Mutating a minibinder against ribosomal protein uL24

The target was uL24, a protein of the large ribosomal subunit, from Ruthia magnifica subsp. Calyptogena magnifica. The binding site lay across its strands and neighboring loops, where acidic side chains mixed with hydrophobic ones and exposed backbone.

Target sequence: MKKIKLNDEVIIITGKNKDSTGAVIKVLDSKVLVEGLNLAKKHVRSNPNAGVTGGITEIEVPLAVSNVAIYNSATKKADRVGIRTNKDGIKERFFKSNNEVIV

Starting minibinder, 74 residues: SREEIRRIIELLAELAREGSRELHQDIARELRRRYGGNPEIREAIHEMFRVPAREEHSPEGERIAERLRALIEQ

In silico complex, binder last:
Amino acid sequence: MKKIKLNDEVIIITGKNKDSTGAVIKVLDSKVLVEGLNLAKKHVRSNPNAGVTGGITEIEVPLAVSNVAIYNSATKKADRVGIRTNKDGIKERFFKSNNEVIV
Amino acid sequence: SREEIRRIIELLAELAREGSRELHQDIARELRRRYGGNPEIREAIHEMFRVPAREEHSPEGERIAERLRALIEQ
């Protein structure tokens, strides 16, 4: 079971984006894309058939998972992911700092 | 409500052009907290981040953010 998943709220713990938060929008093997963070400009060709107007847009460049941590909004701090089995026998992730389930 | 969601999406399109990246991130975090699982709002937030942000603070962006926050808090 991966500790960081799609749609998790994460916080950057090192580098120029340190302390910024965002939602994970893509998970790769050792990297993640975090919405609105680590952006680069991209020239996009027009494609009227696909509804793409073209021009300059911004896209997320992958970040190493070692540079992000799960963000606990209740404590407003970076946290660690624990794995446990719930009463139905299904593995679930939880915030180690306050034992709340990560949904 | 449906009308409230529609207004949020309209304001996000305006904020995309008028806000700084910091302001985009603040508003997106507040919206995810309030409307988390709503797919229309998630898509609108994603589209906001496709637009290059203003480099500097904008009074127009701050006014739009104030309107969004008012909707989030009601």

All structures and binding changes described here were computed from predicted interfaces, and none was measured. The binder met the target mainly through helices 2 and 3. Each mutant was made from and compared with the reference, the best design up to that point. Mutations always refer to binder residues.

The first mutant, R42K + F49R, altered helix 3, where R42 rested against target N7 and F49 lay over target E35 and G36. It was predicted to bind far more weakly, and no reliable complex emerged. Exchanging a flat ring for a flexible, charged chain may have spoiled the packing, although the two mutations were not separated.

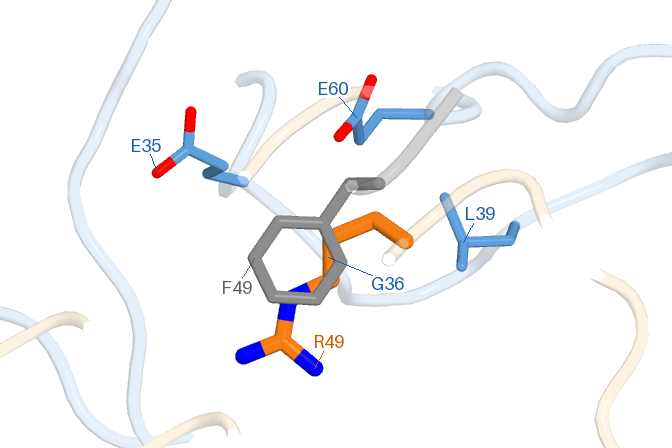
F49R is overlaid on the earlier pose near target E35, G36, L39 and E60, with the old side chain gray, the new one orange and target residues blue. Dashes in these pictures mark polar contacts in a single prediction; only those that persist from model to model count as bonds in the text.

R32E + R42K paired the same lysine with a charge reversal in helix 2. R32 had formed salt bridges with target E9 and E35 and touched A23. Predicted affinity fell sharply, leaving the binder's placement uncertain. A glutamate facing those carboxylates would probably be repelled, though R42K could have contributed.

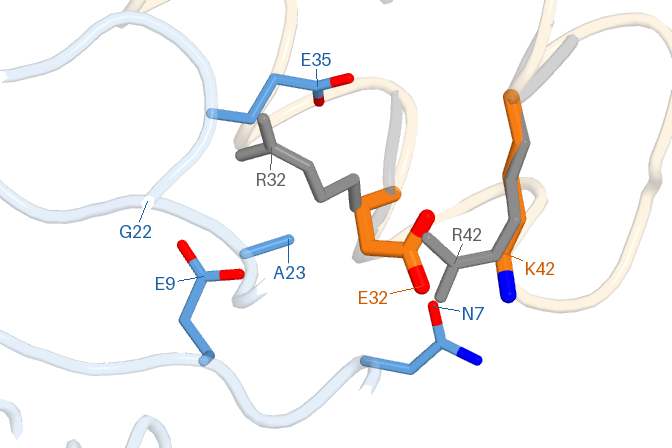
R32E + R42K is superimposed on the earlier pose beside target N7, E9, A23 and E35.

R33Q replaced a helix 2 arginine that had no lasting contact with the target. The calculation favored it, and it became the reference. Q33 just grazed target S73, while binder R42 lost its contact with target N7. These small shifts did not explain the gain.

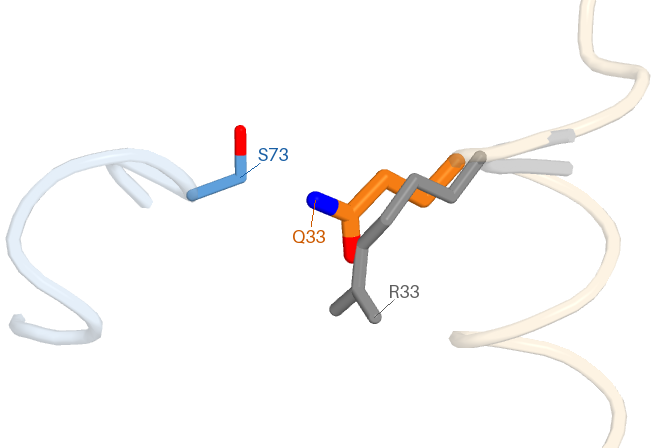
R33Q is shown with target S73.

R21H + F49S changed both the ring over target E35 and G36 and a helix 2 arginine that leaned on target L39 and paired with E58. This mutant was strongly disfavored by the calculation and had no dependable pose. Histidine is shorter than arginine and mostly neutral, and serine offers little packing surface, so either could have been costly.

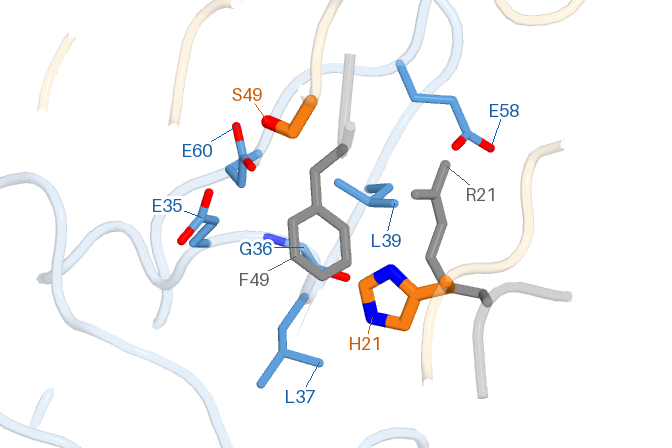
R21H + F49S appears among target E35, G36, L39 and E58.

E4R + R7E swapped charges between helix 1 positions that did not engage the target. Predicted affinity was essentially unchanged, and the reference stayed. Neither new residue made a stable contact, and the preserved net charge may have helped make the swap neutral.

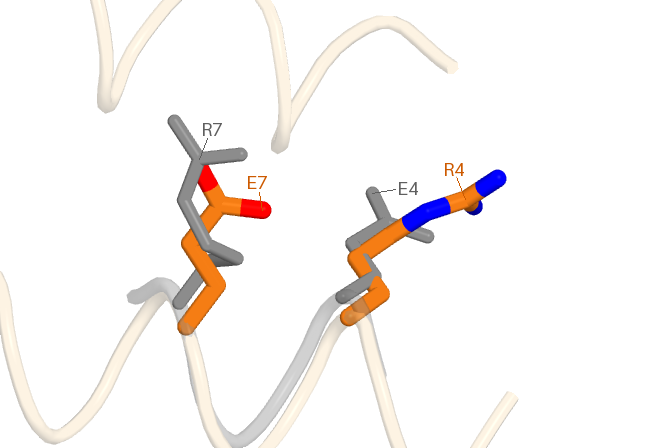
E4R + R7E is shown with no target residue close enough to draw.

In R29W + R50K, the first mutation removed a helix 2 arginine hydrogen-bonded to target T21. The second affected R50 in helix 3, which made hydrogen bonds to the backbone of target E58 and a salt bridge with E60. Modelled binding was much weaker, with no trustworthy pose. Tryptophan may have been too bulky, or lysine may have kept the charge without matching arginine's reach and hydrogen bonding.

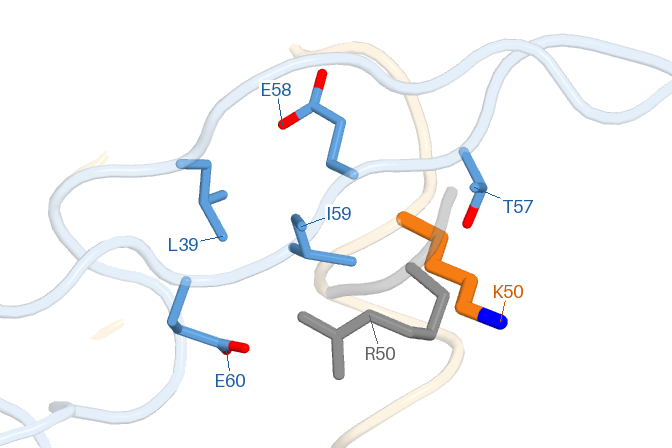
R50K is laid onto the earlier pose near target T57, E58, I59 and E60.

F49V alone exchanged the ring covering target E35 and G36 for a small, branched side chain. Predicted affinity dropped steeply, and the binder could not be placed with confidence. Hydrophobic character was apparently insufficient here. Glycine leaves the target backbone exposed, and a broad ring can probably cover it better than valine.

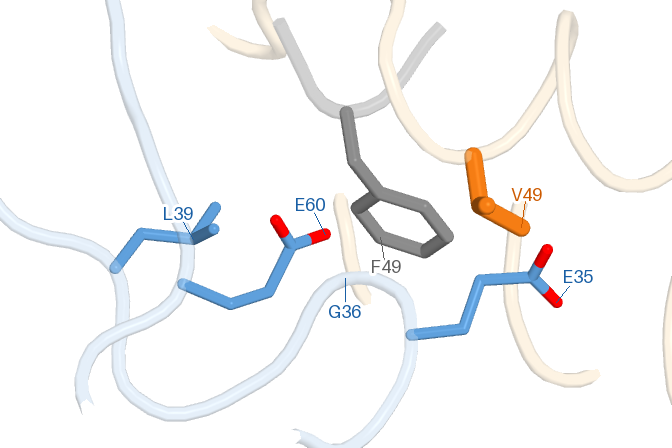
F49V is shown beside target E35, G36, L39 and E60.

E4R + E66A removed glutamates from helices 1 and 4, neither in regular contact with the target. The calculation heavily disfavored the pair and gave no settled complex. The contacts offered no explanation, but adding positive charge was evidently no general recipe for this acidic site.

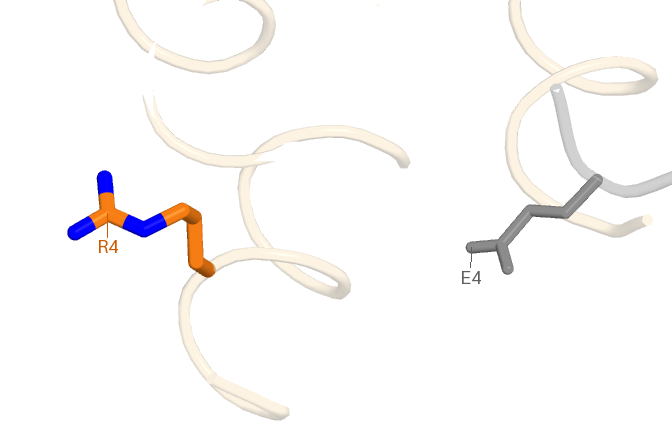
E4R is overlaid on the earlier pose, with no target residue within drawing range.

H24Q + H57E replaced histidines in helix 2 and a loop, both without a persistent target partner. The mutant was predicted to bind more tightly, and both mutations joined R33Q in the reference. Neither new side chain engaged the target, but binder R29 gained packing against target E9. The benefit may therefore have been indirect, and it could not be assigned to either mutation.

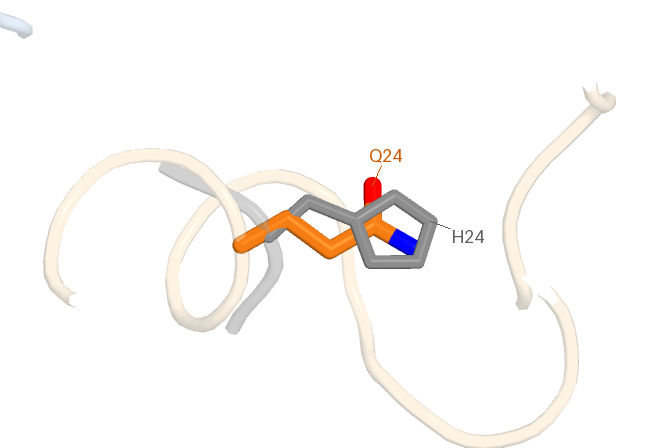
H24Q is pictured with no target residue near enough to include.

R21L + I45Y changed the arginine that met target L39 and E58, along with a helix 3 isoleucine that only brushed target E35. A large fall in predicted affinity followed, and the pose was unresolved. Leucine cannot form the salt bridge, and tyrosine may have crowded the interface.

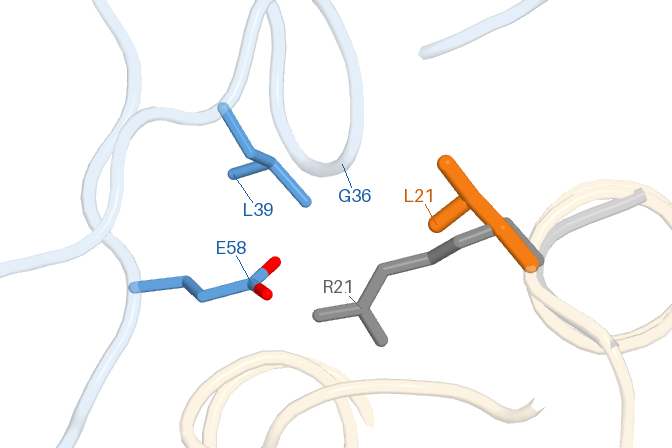
R21L is superimposed on the earlier pose near target G36, L39 and E58.

R29I + R32K altered neighboring arginines on helix 2. R29 now lay against target E9 and Y71 while bonding to T21, and R32 bridged target E9 and E35 while resting on G22 and A23. The mutant was predicted to bind much more weakly and lacked a reliable pose. Isoleucine's side chain cannot hydrogen-bond, and lysine spans separate carboxylates less readily than arginine, so both were plausible causes.

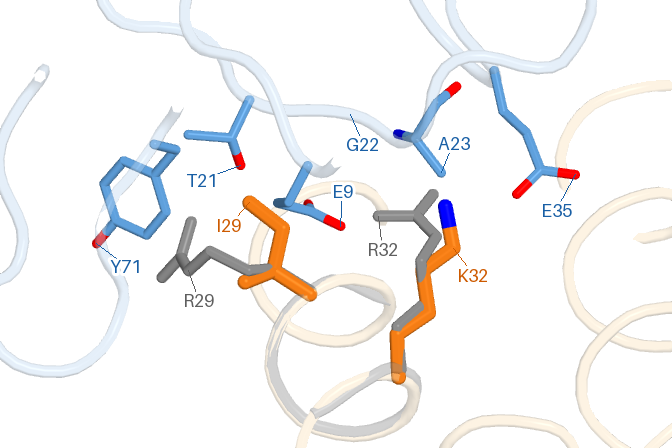
R29I + R32K is set onto the earlier pose among target E9, T21, E35 and Y71.

R29L + Q33M put hydrophobic residues in place of that same R29 and the glutamine skimming target S73. It was strongly disfavored by the calculation. L29 still touched target E9 but lost T21 and Y71, and binder Q25 lost its packing on target L37. M33 settled against target S73, and the backbone of binder H46 gained a hydrogen bond to target E35. The losses, perhaps especially the bond to T21, seemed to outweigh these additions.

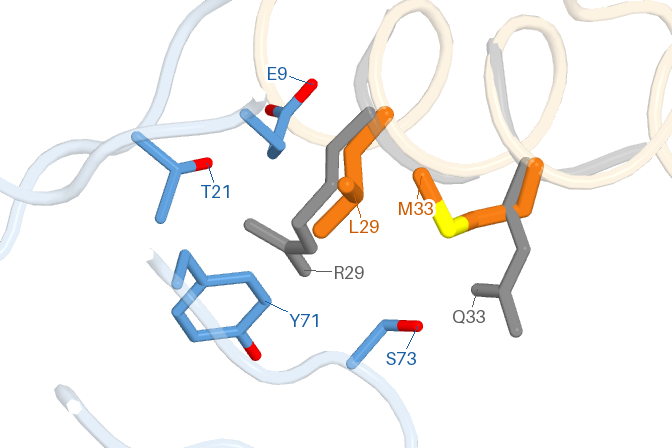
R29L + Q33M is shown with target E9, T21, Y71 and S73.

F49R, this time alone, replaced the ring over target E35 and G36. Predicted affinity plunged, and no convincing complex formed. This mutation thus did not need R42K to do harm. Together with the valine and serine mutants, it suggested that flat packing mattered more here than a charge complementary to target E35.

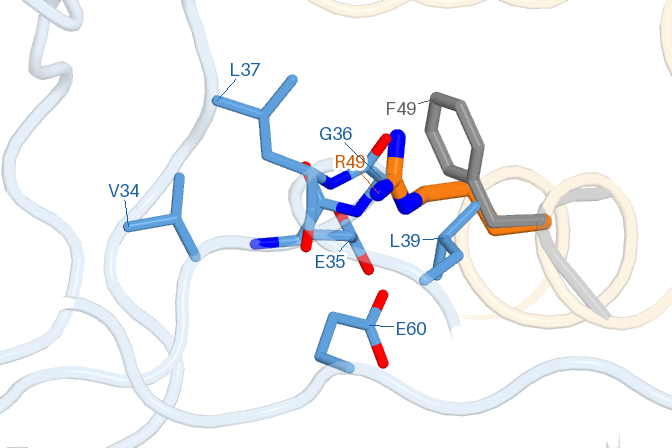
F49R is overlaid on the earlier pose beside target E35, G36, L37 and L39.

Q25R lengthened a helix 2 residue that hydrogen-bonded to the backbone of target G36 and touched L37. The mutant was predicted to bind far more tightly and became the reference. R25 kept those contacts, added packing against target S20 and G36, and formed a hydrogen bond to S20, although binder R32 lost contact with target G22. Arginine's length and multiple donors probably let it hold the target loop while reaching the nearby strand.

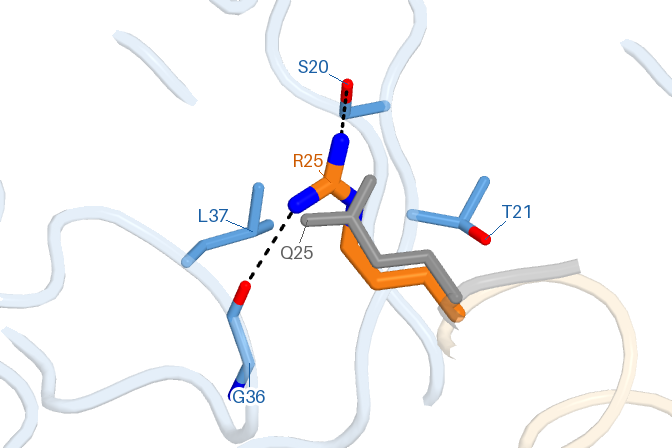
Q25R appears with target S20, T21, G36 and L37.

R25H put a compact ring in place of the arginine linking target S20, G36 and L37. Predicted affinity fell. H25 retained the G36 and L37 contacts and bonded to the backbone of target T21, but it missed S20, and binder R29 no longer lay against target E9. Like glutamine, histidine seemed too short to span the site as arginine did.

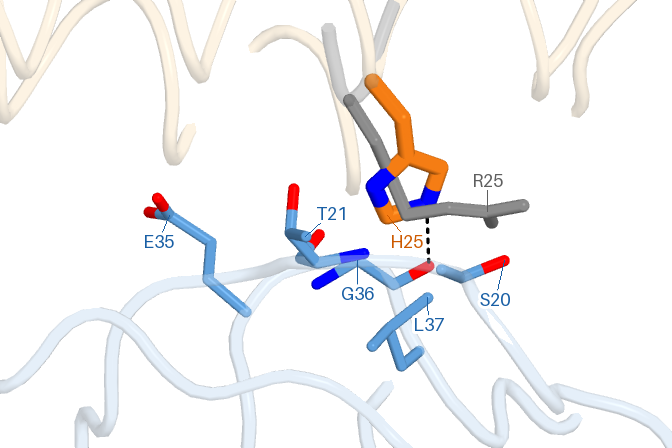
R25H is shown among target S20, T21, G36 and L37.

R25H + Q33R combined that mutation with a return to arginine at position 33, where glutamine had lightly touched target S73. This mutant was predicted to bind more weakly than the reference. H25 held target G36 and L37 without S20, and R33 found no steady partner. Binder R29 lost packing with target E9 and Y71, while binder R32 regained target G22. Restoring a positive charge at 33 apparently could not replace the contacts of R25.

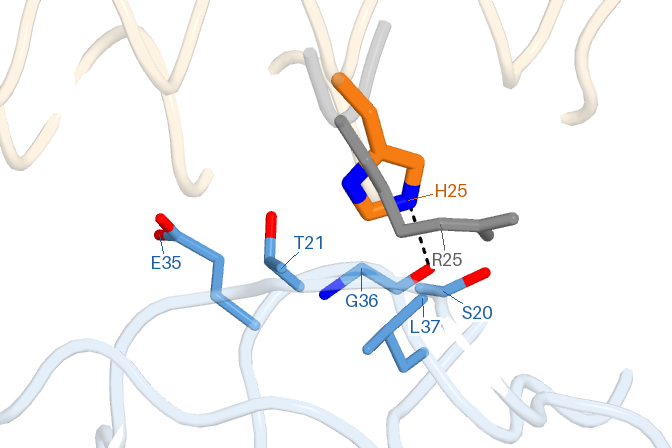
R25H from the double mutant is drawn with target S20, T21, G36 and L37.

The best design carried H24Q + Q25R + R33Q + H57E. It was predicted to bind far more tightly than the start, with a confidently modelled interface.

Final sequence: SREEIRRIIELLAELAREGSRELQRDIARELRQRYGGNPEIREAIHEMFRVPAREEESPEGERIAERLRALIEQ

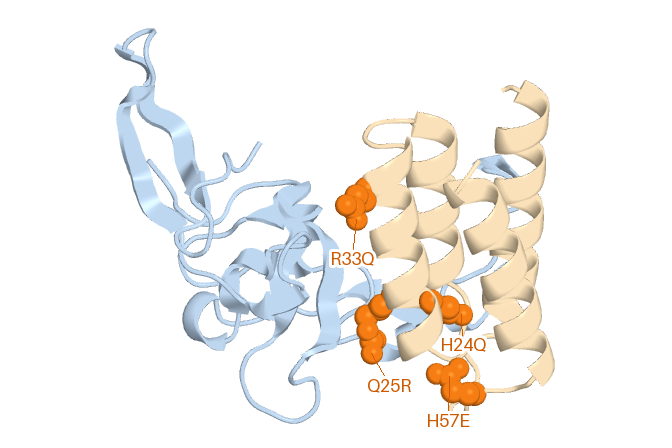
The whole final complex is shown with the target pale blue, the binder pale orange and side chains that differ from the start as orange spheres.

Against this target, the predictions favored a row of arginines along binder helix 2: R21 at target L39 and E58, R25 across S20, G36 and L37, R29 at E9, T21 and Y71, and R32 between E9 and E35. Binder F49 supplied a broad aromatic face over target E35 and G36, R50 engaged the E58 backbone and E60, and P52 rested on I56. Single mutations supported the long hydrogen-bond donor at 25 and the ring at 49, whereas the case for the other arginines came from contacts and double mutants, and P52 was never varied. The calculation also preferred glutamine to arginine at 33 and favored H24Q + H57E as a pair. It disfavored small or charged residues at 49 and mutants that replaced interface arginines with shorter, hydrophobic or acidic side chains. Added positive charge was favored only where the new side chain reached specific partners on the target.